Designing a minibinder for a GIY-YIG domain protein

A protein surface that mixes aromatic rings with charges of both signs poses an awkward chemical problem. A binder has to cover the oily parts without stranding polar groups away from water. The target here, a GIY-YIG domain-containing protein from Bacillota, offers such a surface, spread over helices, strands and loops. Every structure and outcome below comes from a model's prediction, and none has been measured.

The target sequence: MSRITDEIQRARTNKITVPDELNDHDVIRGIYGIFSEKDDDSICLYIGRSYSIADRLFASGGHICMFNSGCYKKLVPKMINESMMNGYHINIKILEVVEFVGDNYYRDMQRLSFAEANLIEEYQLAGQCLQQLPEGTWISEEKWNKRYKKKHCSGK

The starting minibinder, 91 residues long: DFNVTMKLFYNPKGGKYKVRIMAEDEEEKEYILYNKSAKTLEGLKEKLEFALDDAELDLKVAKRHGRKNSDEVRFFKLMIDVLKEFLKKLE

Computed backbone of the complex, before any changes:
């Protein structure tokens, strides 16, 4: 049983809902959200990006790994602990899978950063993720195509 | 070849500090890889610390699942170096 599998099981024992996709240990690149839930209410606490969501949460130094260890100094494990002390349970969600396209390495990096920033802005405009510092929208696929495919089509 | 730069800005009109990490390819196209802002230097430092944590984990993932000479490994090593140097200057 891998170390990440142990931390996932520990999280579930601590009443943290973990998506089944993370059980498979496949590398899932994308955007995750950490939600505080009670009855029908669901409030997003934090949104982050990773090249591997399971590693970001459950590997050594990961947000949930730190929470499982009782280390509440950093923002995310602190928010989880405070939420659970107030009677909420935690639900981890994969908000967006952002796979490599393979056309340009830097553009692939930019796609991940854009997805994170866009989702953070969306939730913050809805009054969530308020302890997370404000983010602006970065470059969308539409703006990228407009800026760079236009150059290609012009032949200049 | 990776050409990566990091710039810190202060916008007095908005009252915000901004950090940008940019890459330039061999066709001199610029890619903004990281664009964060905060109202205080302490808040920006926190975001940079999160970015460093992310880069260190991404490097581990790239080494575990990637090829020995992958672009991901080289890029994340560079990102970690840039972030560590910048955080040191903010101390």
């Amino acid at each position: 049983m891998s170390r990440i599998t142990d931390e996932i099981q520990r999280a579930r024992t601590n009443k943290i809902t973990v998506p089944d996709e993370l059980n498979d240990h496949d590398v899932i690149r994308g955007i995750y959200g950490i939600f505080s839930e009670k009855d029908d209410d669901s409030i997003c606490l934090y949104i982050g990006r990773s090249y591997s969501i399971a590693d970001r949460l459950f590997a050594s130094g990961g947000h949930i790994c730190m929470f499982n260890s009782g280390c509440y100094k950093k923002l995310v494990p602190k928010m989880i602990n405070e939420s659970m002390m107030n009677g909420y349970h935690i639900n981890i969600k994969i908000l967006e899978v952002v796979e490599f396209v393979g056309d340009n390495y830097y553009r692939d990096m930019q796609r991940l950063s854009f997805a994170e920033a866009n989702l953070i802005e969306e939730y913050q405009l809805a009054g969530q993720c308020l302890q997370q510092l404000p983010e602006g929208t970065w470059i969308s696929e539409e703006k990228w195509n407009k800026r760079y495919k236009k150059k290609h089509c012009s032949g200049k | 070849d990776f050409n990566v730069t990091m710039k810190l800005f202060y916008n007095p009109k908005g009252g915000k500090y901004k950090v940008r990490i940019m890459a330039e390819d061999e066709e001199e196209k610029e890619y903004i890889l990281y664009n964060k802002s905060a109202k205080t230097l302490e808040g920006l430092k926190e975001k940079l610390e999160f970015a460093l944590d992310d880069a260190e984990l991404d490097l581990k993932v790239a080494k575990r699942h990637g090829r020995k000479n992958s672009d991901e490994v080289r890029f994340f090593k560079l990102m970690i170096d840039v972030l560590k140097e910048f955080l040191k200057k903010l101390e």

The binder meets the target mainly through its third strand and two helices. Each candidate is made from the working design, the best so far, and compared with it. Replacements are always in the binder.

We begin with Val61 to Leu, which comes out far behind in the prediction. Val61, in the binder's first helix, rests against the target's Ser52 and Asp55, and with leucine the model cannot place the binder reliably. The longer side chain may be too much for this polar spot.

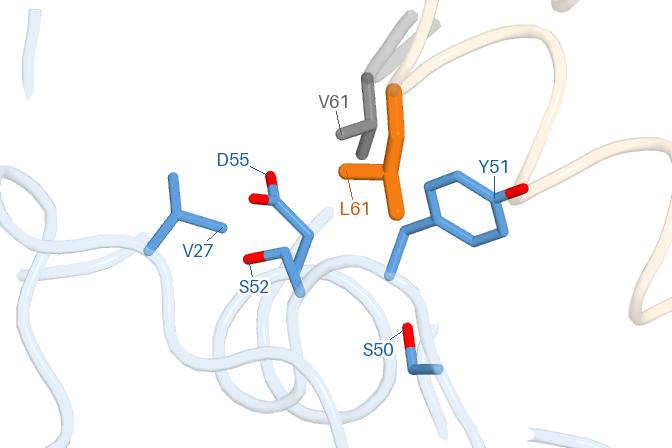
Val61 to Leu near target Val27, Ser50, Tyr51, Ser52 and Asp55, with the old side chain gray, the new one orange and the target's residues blue. These views use one predicted model apiece and draw its polar contacts as dashes; the discussion ignores those that don't recur across predictions.

Glu24 to Leu together with Tyr31 to Arg falls far behind, leaving no dependable complex. Glu24, in the second strand, only grazes the target's Tyr106. Tyr31, in the third, hydrogen-bonds to the target's Asn104 and lies against Tyr106, Arg107 and Trp144. Trading that ring for a positive charge beside a target arginine is the likelier cause, though the replacements are not tested apart.

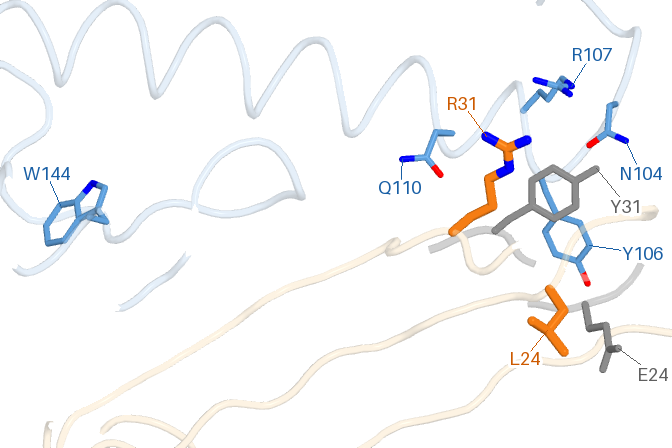
Tyr31 to Arg and Glu24 to Leu, with target Asn104, Tyr106, Arg107, Gln110 and Trp144.

The candidate carrying Phe2 to Leu and Tyr34 to Lys comes out behind. Phe2, in the binder's opening loop, leans on the target's Tyr105 and Tyr106, while Tyr34 in the third strand hardly reaches the target's Ser113. The new placement is too uncertain to show which replacement matters.

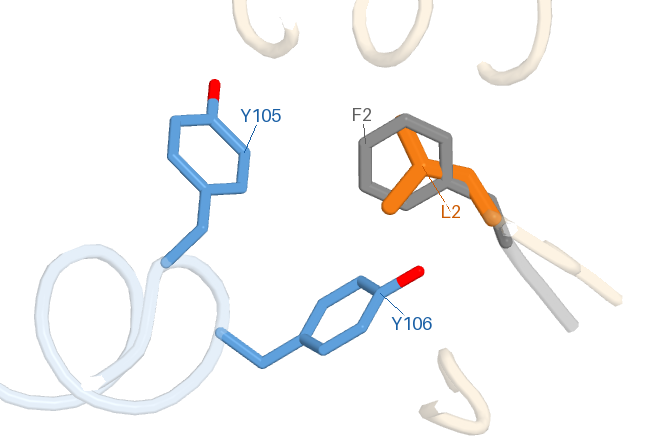
Phe2 to Leu beside target Tyr105 and Tyr106.

With Met6 to Ile, Leu33 to Val and His65 to Glu, the prediction puts the candidate far behind. Met6, in the first strand, has no lasting target contact. Leu33 hydrogen-bonds through its backbone to the target's Ser113, and His65 in the first helix touches the target's Val27. Valine has the same backbone groups as leucine, so the old contacts do not explain why the model loses its hold on the complex.

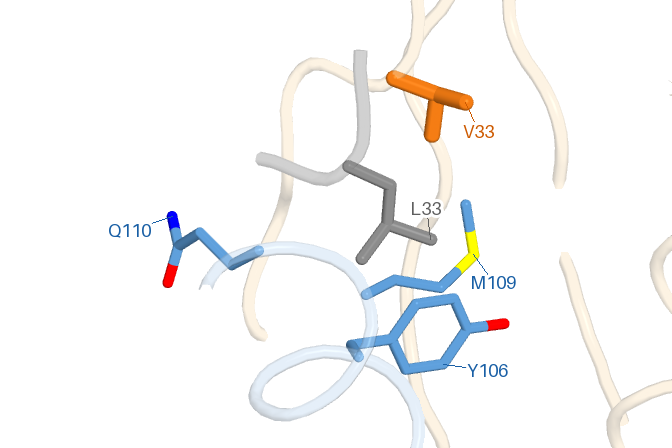
Leu33 to Val near target Tyr106, Met109 and Gln110.

Val61 to Leu returns alongside Arg64 to Lys and Phe76 to Lys, and lands far behind, again without a trustworthy placement. Arg64 forms a salt bridge with the target's Asp55, and Phe76 in the second helix covers the target's Tyr51 and Met109. Lysine is a poor chemical match for that oily patch, but Leu61 alone already produces a large setback, so neither lysine can be judged.

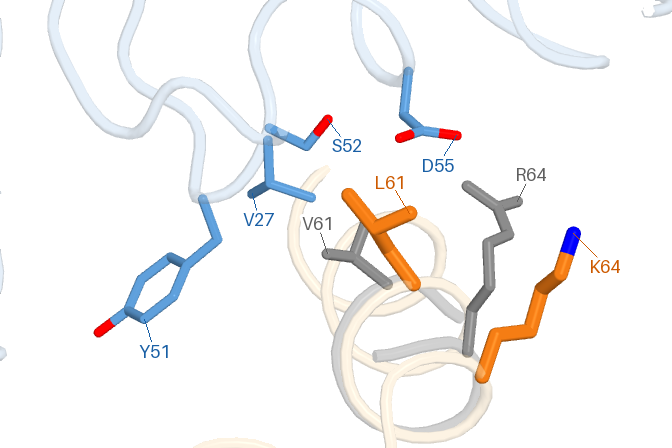
Val61 to Leu and Arg64 to Lys, laid onto the earlier design's pose, with target Val27, Tyr51, Ser52 and Asp55.

Phe2 to Ala with Lys47 to Gly comes out ahead in the prediction. Alanine keeps contact with the target's Tyr106 but leaves Tyr105. Lys47, in the first helix, hydrogen-bonds to the backbone of the target's Leu133 and Pro134, whereas glycine only brushes Leu133.

Elsewhere, the binder's Tyr31, Ile32 and Phe75 gain contacts with the target's Gln110, Phe114 and Tyr106 respectively. Binder Asp25 leaves Tyr106, and hydrogen bonds from Glu30 to target Tyr148 and from Tyr31 to Asn104 disappear. Smaller side chains may let the binder settle differently, and a ring at position 2 is evidently dispensable. Both replacements enter the working design.

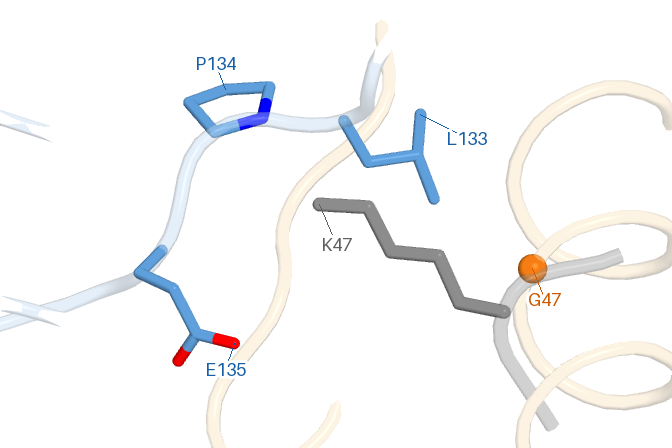
Lys47 to Gly beside target Leu133, Pro134 and Glu135.

His65 to Glu, now alone, moves ahead and is kept. Glutamate touches the target's Val27 just as histidine does, so the local contact does not explain the gain. Farther off, binder Tyr31 recovers its hydrogen bond to Asn104 as Asp25 loses one, Val4 takes over from Ala2 against Tyr106, and Asp58 rests against the target's Tyr51. The earlier setback involving Glu65 therefore probably owes more to Ile6 or Val33, although the background differs.

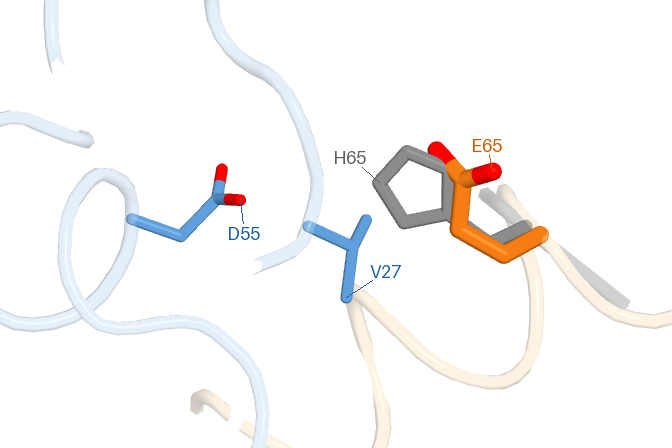
His65 to Glu near target Val27 and Asp55.

Ser37 to Thr leaves the prediction about level. This third-strand serine skims the target's Leu133 and Pro134, and threonine adds only a faint touch on Gly136. A backbone hydrogen bond from binder Leu33 to target Arg49 drops out. The extra methyl group seems to have little to grip, and serine stays.

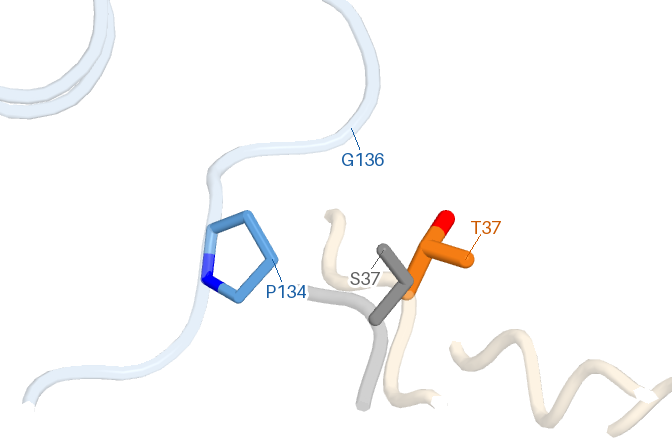
Ser37 to Thr beside target Pro134 and Gly136.

Lys29 to Glu also finishes about even. Either side chain lies along the target's Trp144 and Tyr148 from the third strand, and glutamate adds a salt bridge to Lys151 and a hydrogen bond to His152. Binder Asp25 regains its bond to Asn104, while Asp71 loses touch with Tyr105. Exposed polar pairs compete with water, which may be why the attractive charge match brings no clear gain. The working design is unchanged.

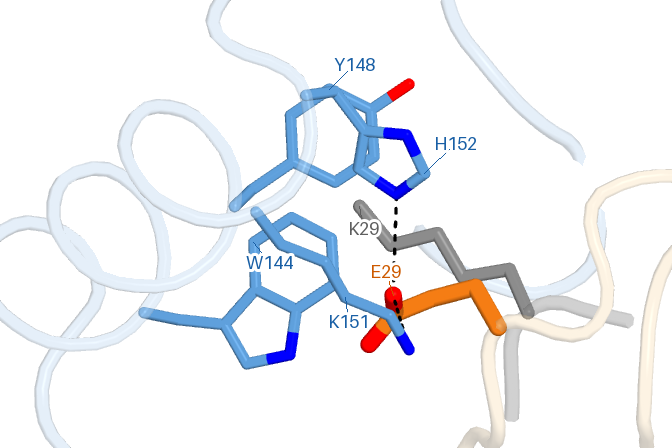
Lys29 to Glu with target Trp144, Tyr148, Lys151 and His152.

Combining Asp58 to Glu with Phe76 to Tyr puts the candidate behind. At position 58 in the first helix, the longer acid leaves the target's Tyr51 and hydrogen-bonds to Ser50. Residue 76 also leaves Tyr51, touching Met109 instead, and Ala2 displaces Val4 against Tyr106. Uncovering Tyr51 may be the cost, but the share of each replacement is unknown.

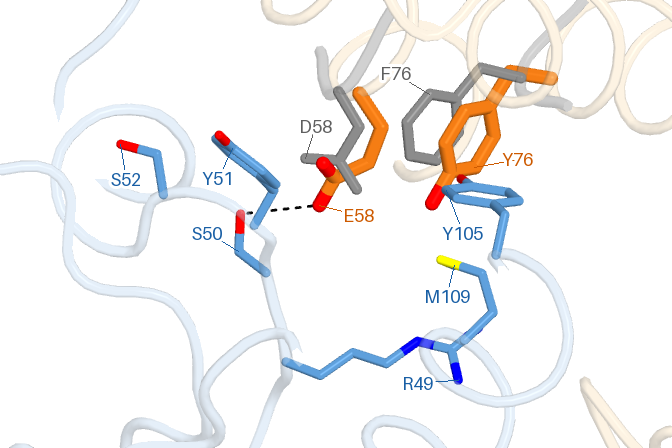
Asp58 to Glu and Phe76 to Tyr, with target Arg49, Ser50, Tyr51, Ser52, Tyr105 and Met109.

Val4 to Asn, Asp58 to Arg and Phe75 to Tyr together come out far behind, with no reliable placement. In the working design, Val4 touches the target's Tyr106, Asp58 touches Tyr51, and Phe75 in the second helix spans Tyr105, Tyr106 and Met109. Two replacements bring polar groups into oily contacts, and the third puts a positive charge near the target's Arg49. Any of them could be responsible.

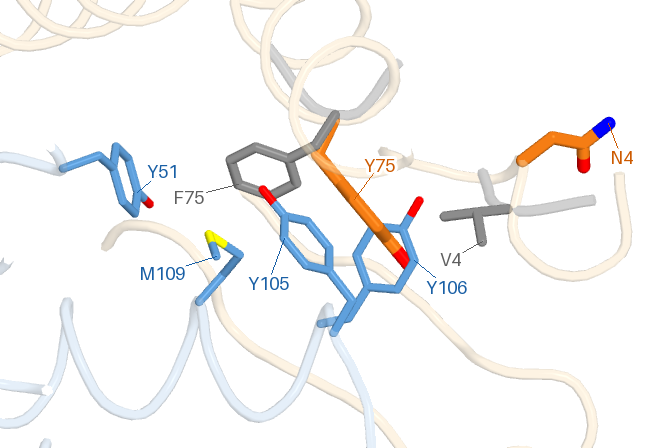
Phe75 to Tyr and Val4 to Asn, laid onto the earlier design's pose, with target Tyr51, Tyr105, Tyr106 and Met109.

Lys36 to Arg makes little difference to the prediction. From the third strand, both residues lie against the target's Leu133 and form a salt bridge with Glu135, and arginine also reaches Glu116. Either positive side chain appears to serve, so lysine stays.

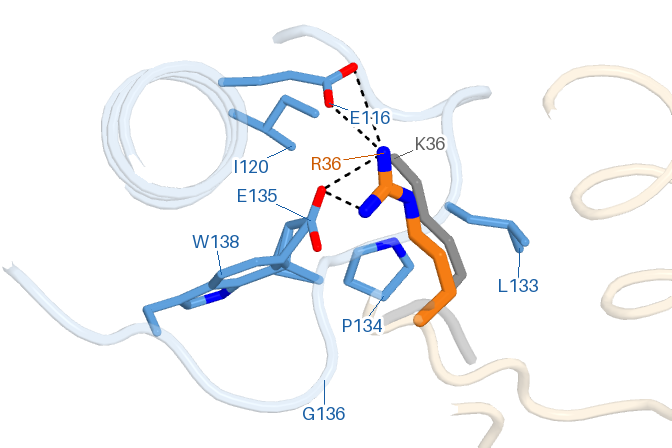
Lys36 to Arg among target Glu116, Ile120, Leu133, Pro134, Glu135, Gly136 and Trp138.

A candidate joining Lys29 to Glu, Phe50 to Ala and Asp71 to Tyr comes out ahead. Glu29 again pairs with the target's Lys151 and His152, this time leaving Trp144 and Tyr148. Phe50, in the first helix, sits against the target's Tyr46, His63, Leu75 and Val76, while alanine just grazes Tyr46 and Arg56. In the second helix, Tyr71 meets the target's Tyr105 as aspartate does, but with an aromatic ring.

The binder also gains contact between Ile32 and target Trp138, and hydrogen bonds from Asp25 to Asn104 and Asp58 to Ser50. Since Glu29 alone changes little, the benefit probably involves Ala50, Tyr71 or the combination. All three are carried forward.

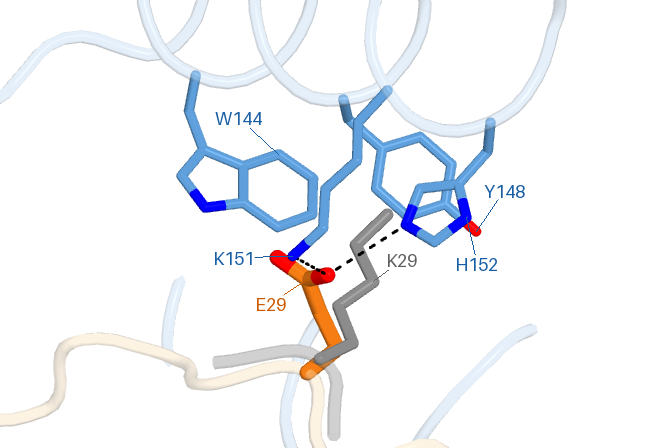
Lys29 to Glu near target Trp144, Tyr148, Lys151 and His152.

Glu46 to Leu plus Asp58 to Met drops far behind, and the model finds no convincing complex. Glu46, in the first helix, scarcely meets the target's Leu75. Asp58 now hydrogen-bonds to the target's Ser50 and the backbone of Tyr51, a job methionine cannot take over. That makes position 58 the stronger suspect, without clearing Leu46.

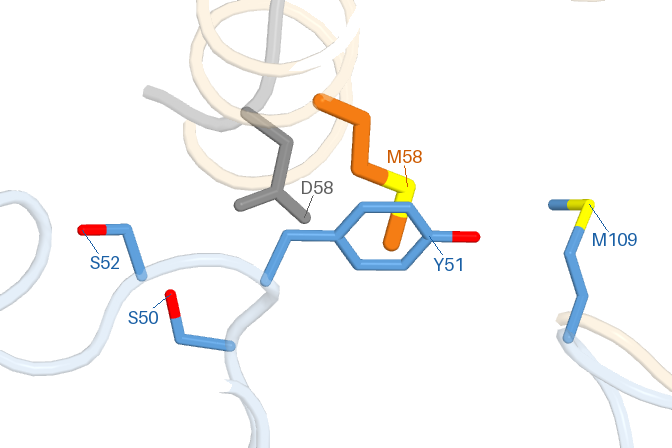
Asp58 to Met beside target Ser50, Tyr51, Ser52 and Met109.

Asp25 to Trp with Phe76 to Glu ends up behind in the prediction. In the second strand, tryptophan gives up aspartate's hydrogen bond to the target's Asn104 and its contact with Tyr106, and only brushes Asn104. Glu76 makes glancing contact with Tyr105 and Met109, where phenylalanine rests firmly on Met109. Binder Tyr31 also slips from Asn104. Both replacements plausibly loosen the fit, and neither is kept.

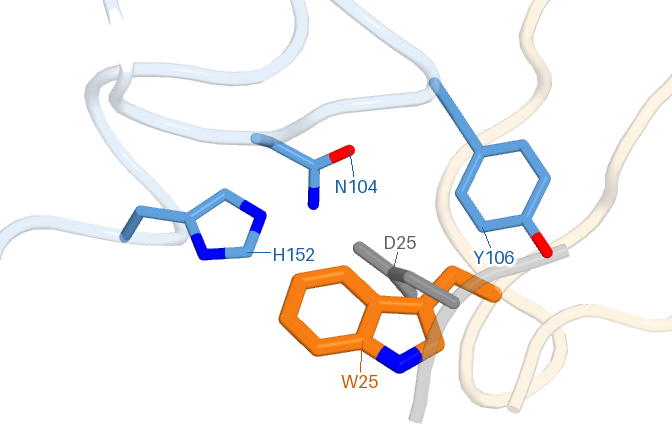
Asp25 to Trp near target Asn104, Tyr106 and His152.

The best design overall carries Phe2 to Ala, Lys29 to Glu, Lys47 to Gly, Phe50 to Ala, His65 to Glu and Asp71 to Tyr. It comes out far ahead of the start in the prediction, with a confidently modelled interface.

Its sequence: DANVTMKLFYNPKGGKYKVRIMAEDEEEEEYILYNKSAKTLEGLKEGLEAALDDAELDLKVAKREGRKNSYEVRFFKLMIDVLKEFLKKLE

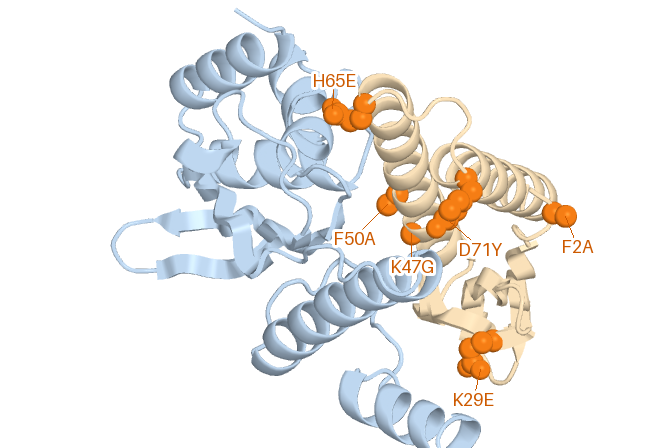
The final complex, with the target pale blue, the binder pale orange and side chains that differ from the start as orange spheres.

The predictions favor a binder that covers the target's Tyr105, Tyr106 and Met109 with rings, here Tyr31, Tyr71, Phe75 and Phe76. Beside them, binder Ile32 and Leu33 supply nonpolar contacts and backbone hydrogen bonds to the target's Gln110, Ser113 and Arg49. Around the target's Ser50 to Asp55, the favored side chains are short: aspartate at 58 for hydrogen bonding and valine at 61 for a close fit.

The favored design also matches charges, with binder Asp53, Asp54, Arg64, Lys36 and Glu29 facing target Lys74, Arg56, Asp55, Glu135 and Lys151 respectively, although extra salt bridges alone bring no clear predicted gain. Glutamate is preferred to histidine at 65, and small residues are accommodated at 2, 47 and 50. The clearest thing to avoid is leucine at 61. With less certainty, because these changes come in groups, the predictions also argue against longer side chains at 58, losing the aspartate at 25, and placing charges or extra hydroxyl groups where Tyr31, Phe75 and Phe76 cover the target.